# Side-chain changes in a minibinder against a bacterial CoA-binding protein

This site on a bacterial CoA-binding protein mixes nonpolar side chains with acidic and basic ones and with exposed loop backbone. A binder has to cover the nonpolar surface without stranding the polar groups around it. All structures and binding effects described here are inferred by computation, not measured.

Target sequence: MSLIRDILQTNQRITVVGLSPNPDRPSHYVTEYMMSVGYEIYGVNPGQTRILGRPCHASISDLLKETPGPLGIVNVFRSSEFIPGLVDELIALAPDVRPKALWLQSGITHHSAEDRAREAGIAVVANRCIMVEHRNLAPPRETHSGS

Starting 94-residue minibinder: DEEEDAEYYAAKARRARRVLARFRRALRDRGFSPEQYRRYLSDYEEGMAAEALLASGNPAARRRGYREIRFLREVVNQVERFEDEFREEEEEER

In silico complex, binder last:
């Protein structure tokens, strides 16, 4: 569990692959939650230019042209068959641009691609919802910390 | 009809509780509190009441209700995915 806490606490940027403009889709409302708790959101969806008031790019390459720098958490809402190609793309990036973590949402796994990402130094969380994990780590709201 | 919707959510919460009870250790190994999840499932069942309050036309309660219902749906979805994953882990360890 310390891996998930480390990923969430040491990254401020989330690149959301498969971000939907439809507010009823998980990729939209999960991302909206992560924005509301302070993460800087960048979207990747070929058919869109703006989602949640943020620029949305057709590809990670296009995103990096406008906003250079490390990708942070790459949070993926695309089906499992797209994961190998995405991992190949991430591994081909320069080490200082690669994401710190690849986060595959609930129901999304690809064991061999996950292993390749880990071998390249990218932390991997799979088959988990980033919103649920973030709320599980939130401190209690009550003011009991005065001990 | 609305009572049928409430029973649908109650049935999903009962299933999720069974999964949590069966895989309590696996959840703790991943840093999840079974007590916190039990609270989430209670909130999920209450979400039907919150949804009914949204129909009452209170906009602030409506916005809060939608966010919480979406979160609780994702909790139940994640618990359902745990069942498959944890069963596979148990079989591989044998």

The starting design meets the target mainly through its third helix. Each step makes one mutation in the baseline, the best design up to that point.

## Step 1: R70Y

Binder Arg70, in helix 3, forms a salt bridge with target Asp24, hydrogen-bonds to the Pro23 backbone and rests against Tyr29. Tyrosine ranks lower. It keeps the Tyr29 contact and hydrogen-bonds to Asp24, but the binder shifts, perhaps because a rigid ring fits poorly here.

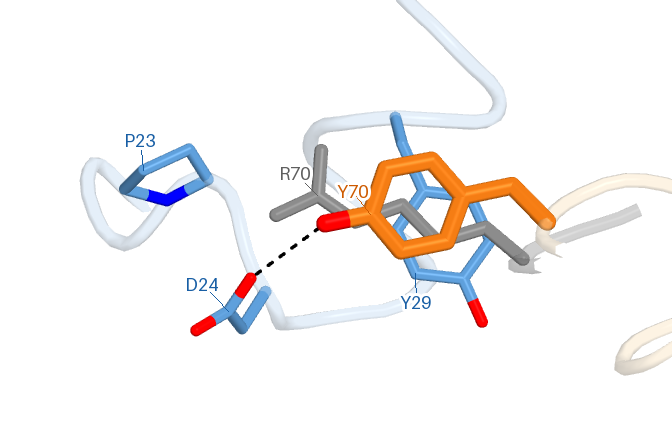
R70Y, with the old side chain in gray, the new one in orange and target Pro23, Asp24 and Tyr29 in blue. The close-ups each come from a single predicted structure, whose polar contacts are dashed; only those that persist from model to model count as bonds in the text.

## Step 2: E74S

Binder Glu74, in helix 3, hydrogen-bonds to target Tyr29 and lies against that ring, Cys129 and Met131. Serine is predicted to be very harmful. The variant has no reliable placement, and serine is probably too short to span these residues.

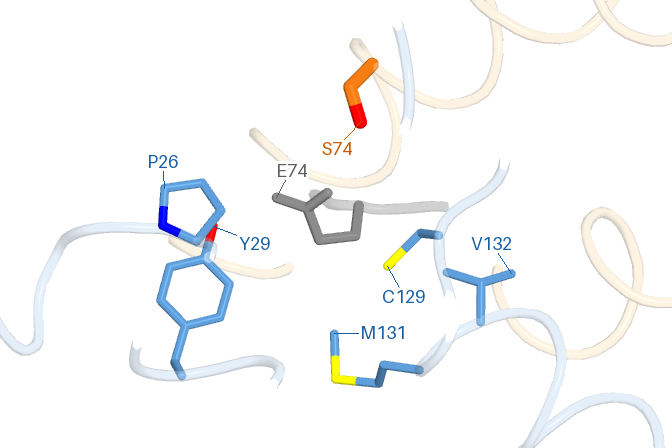
E74S laid onto the earlier pose, with target Pro26, Tyr29, Cys129, Met131 and Val132.

## Step 3: E74W

The same glutamate, beside target Tyr29, Cys129 and Met131, becomes tryptophan. This design ranks far lower, again without a dependable binding mode. The losses with both small and large replacements suggest that glutamate's shape and hydrogen bonding matter.

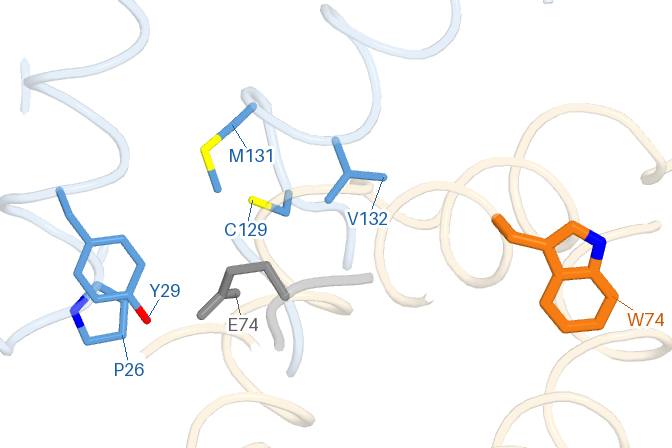
E74W laid onto the earlier pose, with target Pro26, Tyr29, Cys129, Met131 and Val132.

## Step 4: R81L

Binder Arg81, in helix 3, lies against the target loop at Ser106 and Gly107. With leucine, the design ranks far lower. Its placement is uncertain, but this loop may need a long, flexible partner with a polar tip.

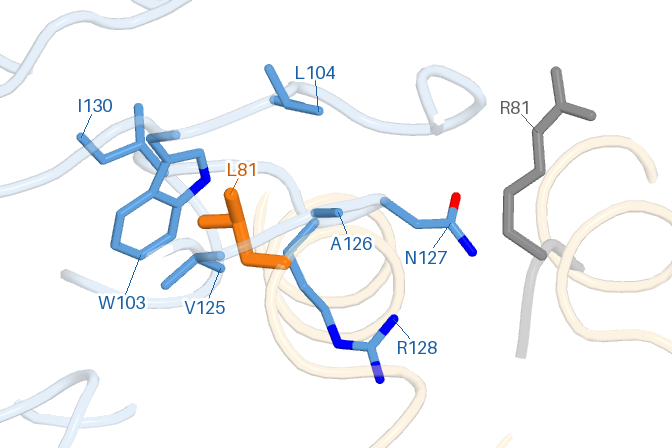
R81L laid onto the earlier pose, with target Trp103, Leu104, Val125, Ala126, Asn127, Arg128 and Ile130.

## Step 5: F32L

Phe32, in a binder loop, contacts target Glu133. Mutation to leucine is predicted to be harmful. Leu32 makes no lasting target contact and the binder moves, so the larger ring may help seat the starting design.

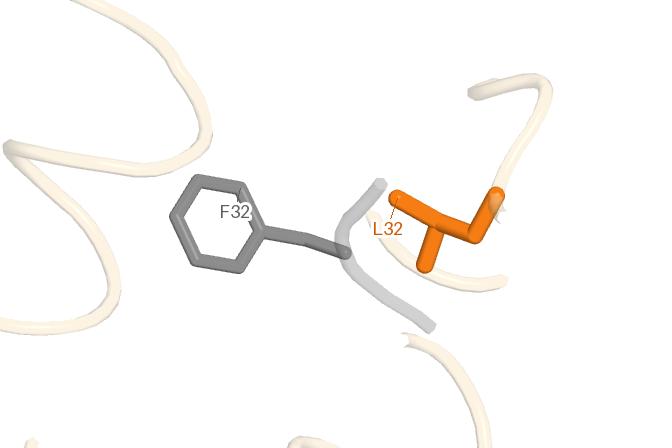
F32L, with the old binder laid onto the new pose and no target residue close enough to draw.

## Step 6: E68W

Binder Glu68, in helix 3, forms a salt bridge with target Arg135. Tryptophan ranks far lower. No trustworthy pose emerges, and losing the charge pair is a plausible cause.

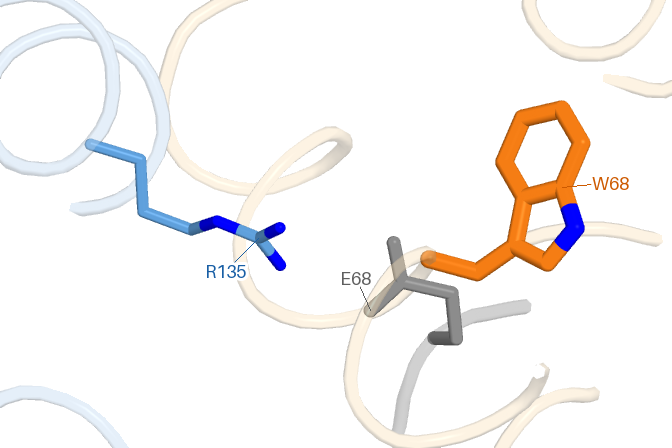
E68W laid onto the earlier pose, with target Arg135.

## Step 7: D43Y

Binder Asp43, in helix 2, has no consistent target contact. Tyrosine is predicted to be very helpful, and this design becomes the baseline. Tyr43 hydrogen-bonds to target Asn136, and the binder repositions, with its Arg39 gaining a hydrogen bond to the target's Ala138 backbone.

Binder Arg30 also leaves the like-charged target Arg128, while binder Phe32 and Tyr40 release target Glu133 and Asn136, respectively. Tyrosine's longer reach probably lets helix 2 anchor in a more favorable position.

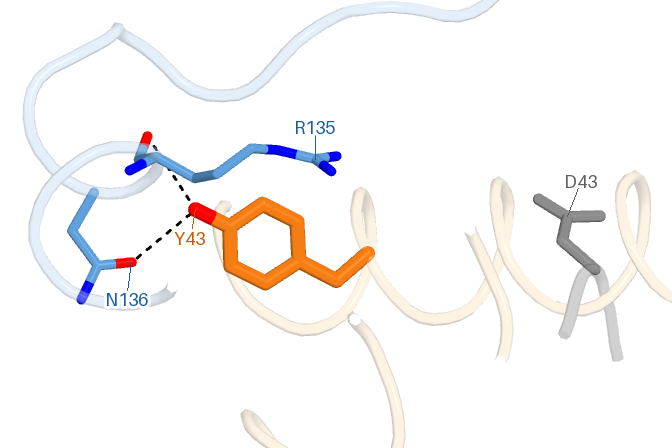
D43Y, with the old binder laid onto the new pose, beside target Arg135 and Asn136.

## Step 8: R39Y

Binder Arg39, in helix 2, now hydrogen-bonds to the backbone of target Asn136 and Ala138 and lies against Asn136 and Pro140. Tyrosine ranks far lower. It only grazes Asn136 in a shifted pose, probably because one hydroxyl cannot replace arginine's several hydrogen-bond donors.

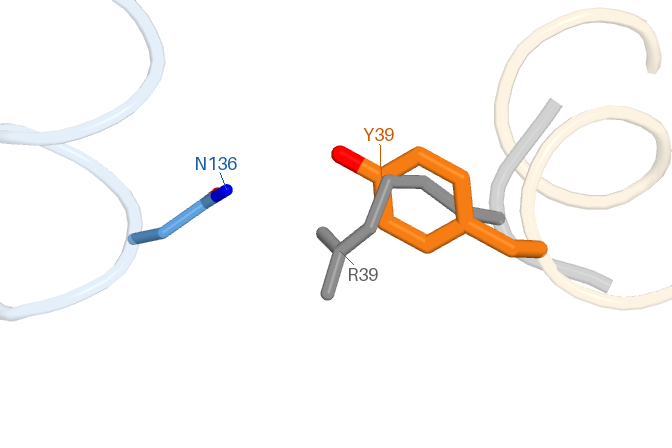
R39Y, with the old binder laid onto the new pose, beside target Asn136.

## Step 9: Q78Y

Binder Gln78, in helix 3, hydrogen-bonds to target Glu133 and the Cys129 backbone and touches Val132. This mutation is predicted to be harmful. Tyr78 keeps the Glu133 and Val132 contacts but bonds to Arg128 in place of Cys129, suggesting that the amide's backbone bond is the more valuable.

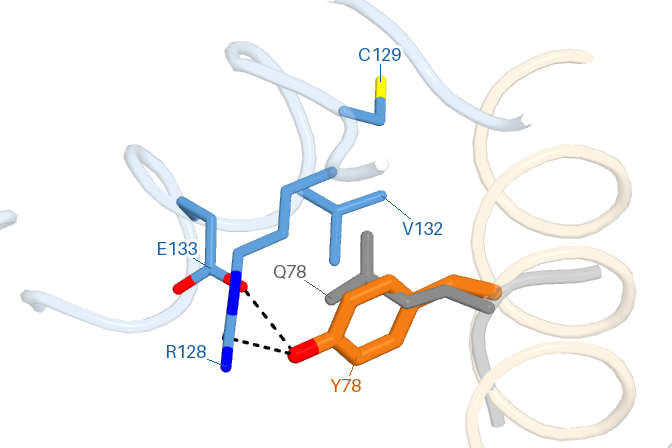
Q78Y, with target Arg128, Cys129, Val132 and Glu133.

## Step 10: R70N

In the current baseline, binder Arg70 hydrogen-bonds to the target's Pro23 backbone and leans on Tyr29. Asparagine ranks higher and joins D43Y in the baseline. Asn70 retains only the Tyr29 contact, so the contacts do not explain the gain. A compact, neutral side chain may be easier to accommodate here.

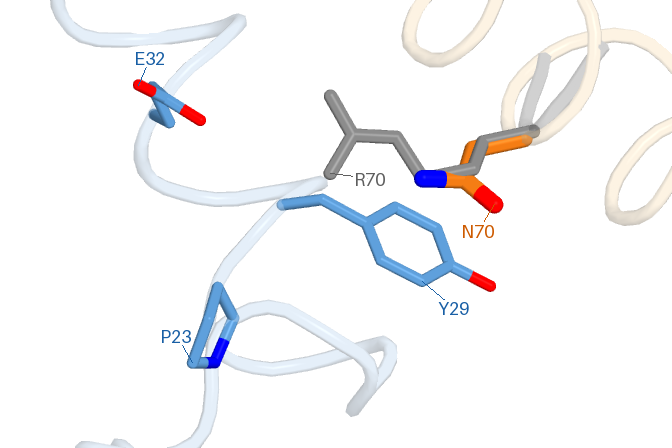
R70N, with target Pro23, Tyr29 and Glu32.

## Step 11: E45I

Binder Glu45, in helix 2, just brushes target Thr143. The isoleucine variant ranks lower. Ile45 finds no steady partner, the pose changes, and binder Phe82 loses contact with target Arg128. The effect may be indirect.

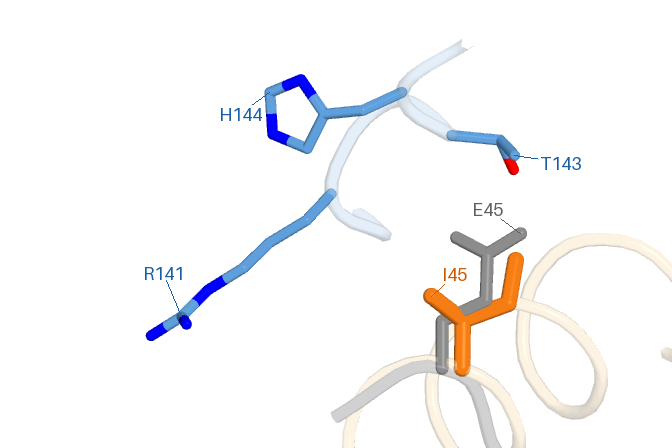
E45I, with target Arg141, Thr143 and His144.

## Step 12: A52R

Binder Ala52, in helix 2, makes no persistent target contact. Arginine is predicted to be harmless, and the baseline stays unchanged. Arg52 does not engage the target either, which may explain the tolerance, although binder Gln78 loses its contact with target Val132.

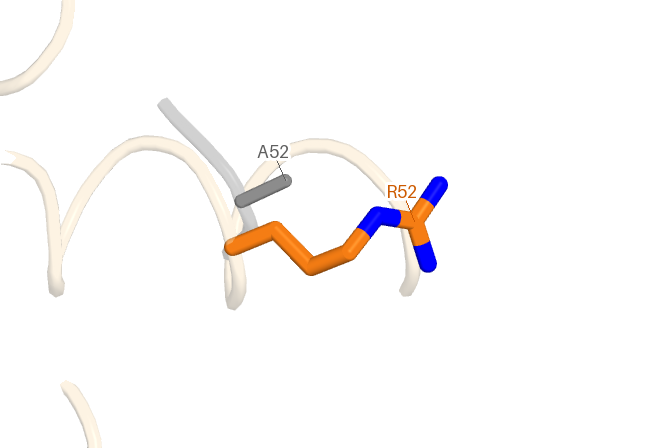
A52R, with no target residue close enough to draw.

## Step 13: A49E

Binder Ala49, also in helix 2, has no regular partner on the target. Glutamate ranks about level with the baseline and is not retained. It gains no partner, and binder Phe82 separates from target Arg128, suggesting that this contact is dispensable.

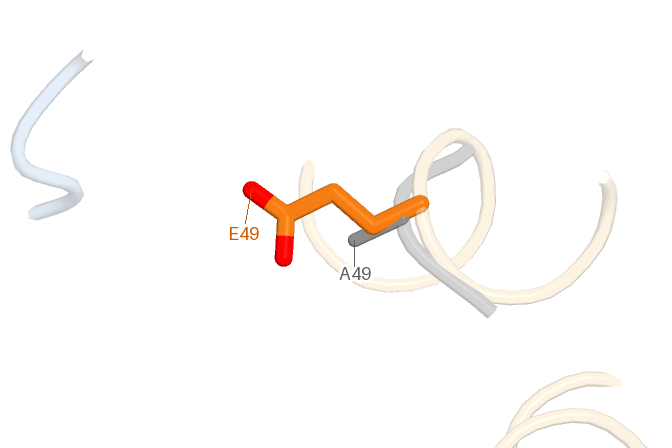
A49E, with no target residue near enough to show.

## Step 14: R39I

Isoleucine replaces binder Arg39, which contacts target Asn136, Ala138 and Pro140. The change is predicted to be harmful. Ile39 holds none of these contacts, as expected of a short hydrocarbon side chain that cannot hydrogen-bond to the backbone.

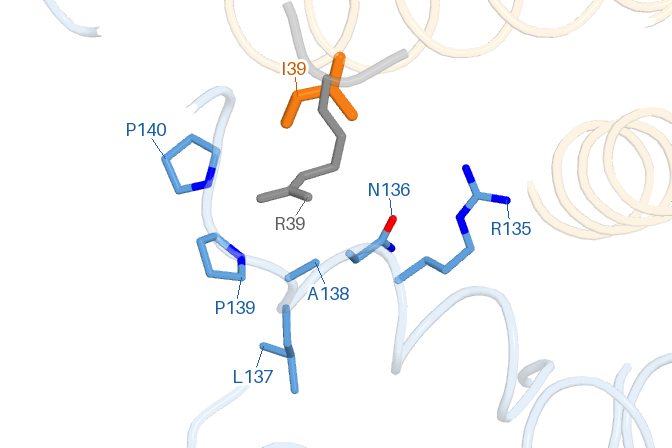
R39I, with target Arg135, Asn136, Leu137, Ala138, Pro139 and Pro140.

## Step 15: N70D

Binder Asn70 rests on target Tyr29. The similarly sized aspartate ranks lower. It still touches Tyr29, but the binder shifts and its Tyr66 loses a hydrogen bond to target Asp24. Negative charge may be unwelcome near that acidic residue.

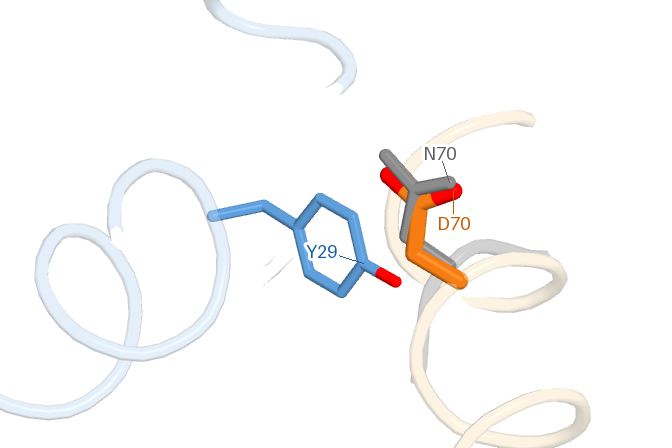
N70D, with target Tyr29.

## Step 16: N77K

Binder Asn77, in helix 3, lacks a stable target contact. Lysine is predicted to be harmless but is not carried forward. It skims target Pro26, and binder Glu45 settles against target Thr143, contacts that seem too peripheral to matter.

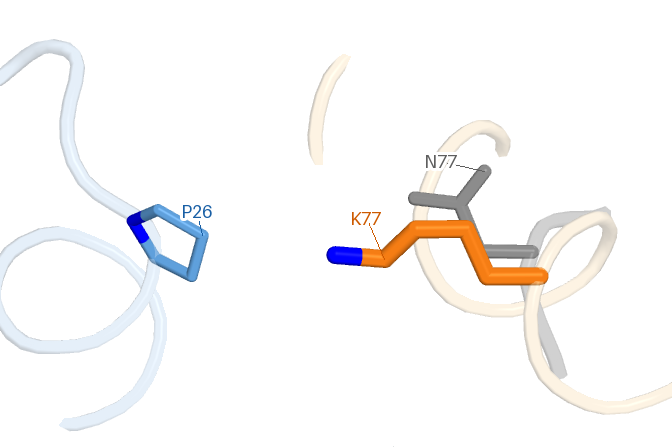
N77K, with target Pro26.

## Step 17: E68W

Binder Glu68 still pairs with target Arg135 in the baseline carrying D43Y+R70N. Tryptophan ranks lower here. The ring lies against Arg135, but this packing apparently does not make up for the salt bridge.

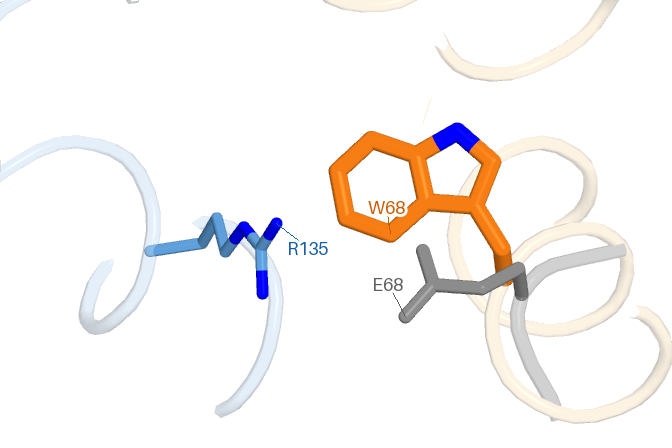
E68W, with target Arg135.

## The resulting design: D43Y+R70N

The best design overall carries D43Y+R70N. It ranks far higher than the start, and its interface is predicted with confidence.

Final sequence: DEEEDAEYYAAKARRARRVLARFRRALRDRGFSPEQYRRYLSYYEEGMAAEALLASGNPAARRRGYREINFLREVVNQVERFEDEFREEEEEER

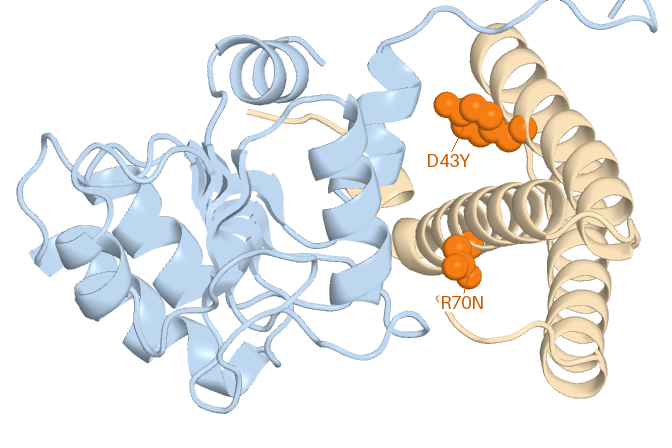
The final complex, with the target in pale blue, the binder in pale orange and the side chains changed by D43Y+R70N as orange spheres.

## What this target wants from a binder

The predictions favor a binder whose helix 3 surrounds a nonpolar center with well-matched polar groups. Binder Phe71 and Val75, neither of which is varied, cover the target's Met131 and Val132 patch. Around them, the preferred residues are glutamate at 74 for target Tyr29, glutamate at 68 for Arg135, glutamine at 78 for Glu133 and the Cys129 backbone, and arginine at 81 for Ser106 and Gly107. At binder position 70, a compact, neutral amide does best among the residues tried.

On helix 2, the predictions favor long hydrogen-bonding side chains. Tyrosine at 43 reaches target Asn136 and gives the largest gain, while arginine at 39 engages the neighboring backbone. Binder positions 49, 52 and 77 accept the charged residues tried, without benefit.

The changes to avoid, by these predictions, are aromatic or aliphatic replacements for polar residues that already touch the target, serine at 74 and negative charge at 70. Trimming Phe32 to leucine is also disfavored, at least in the starting design.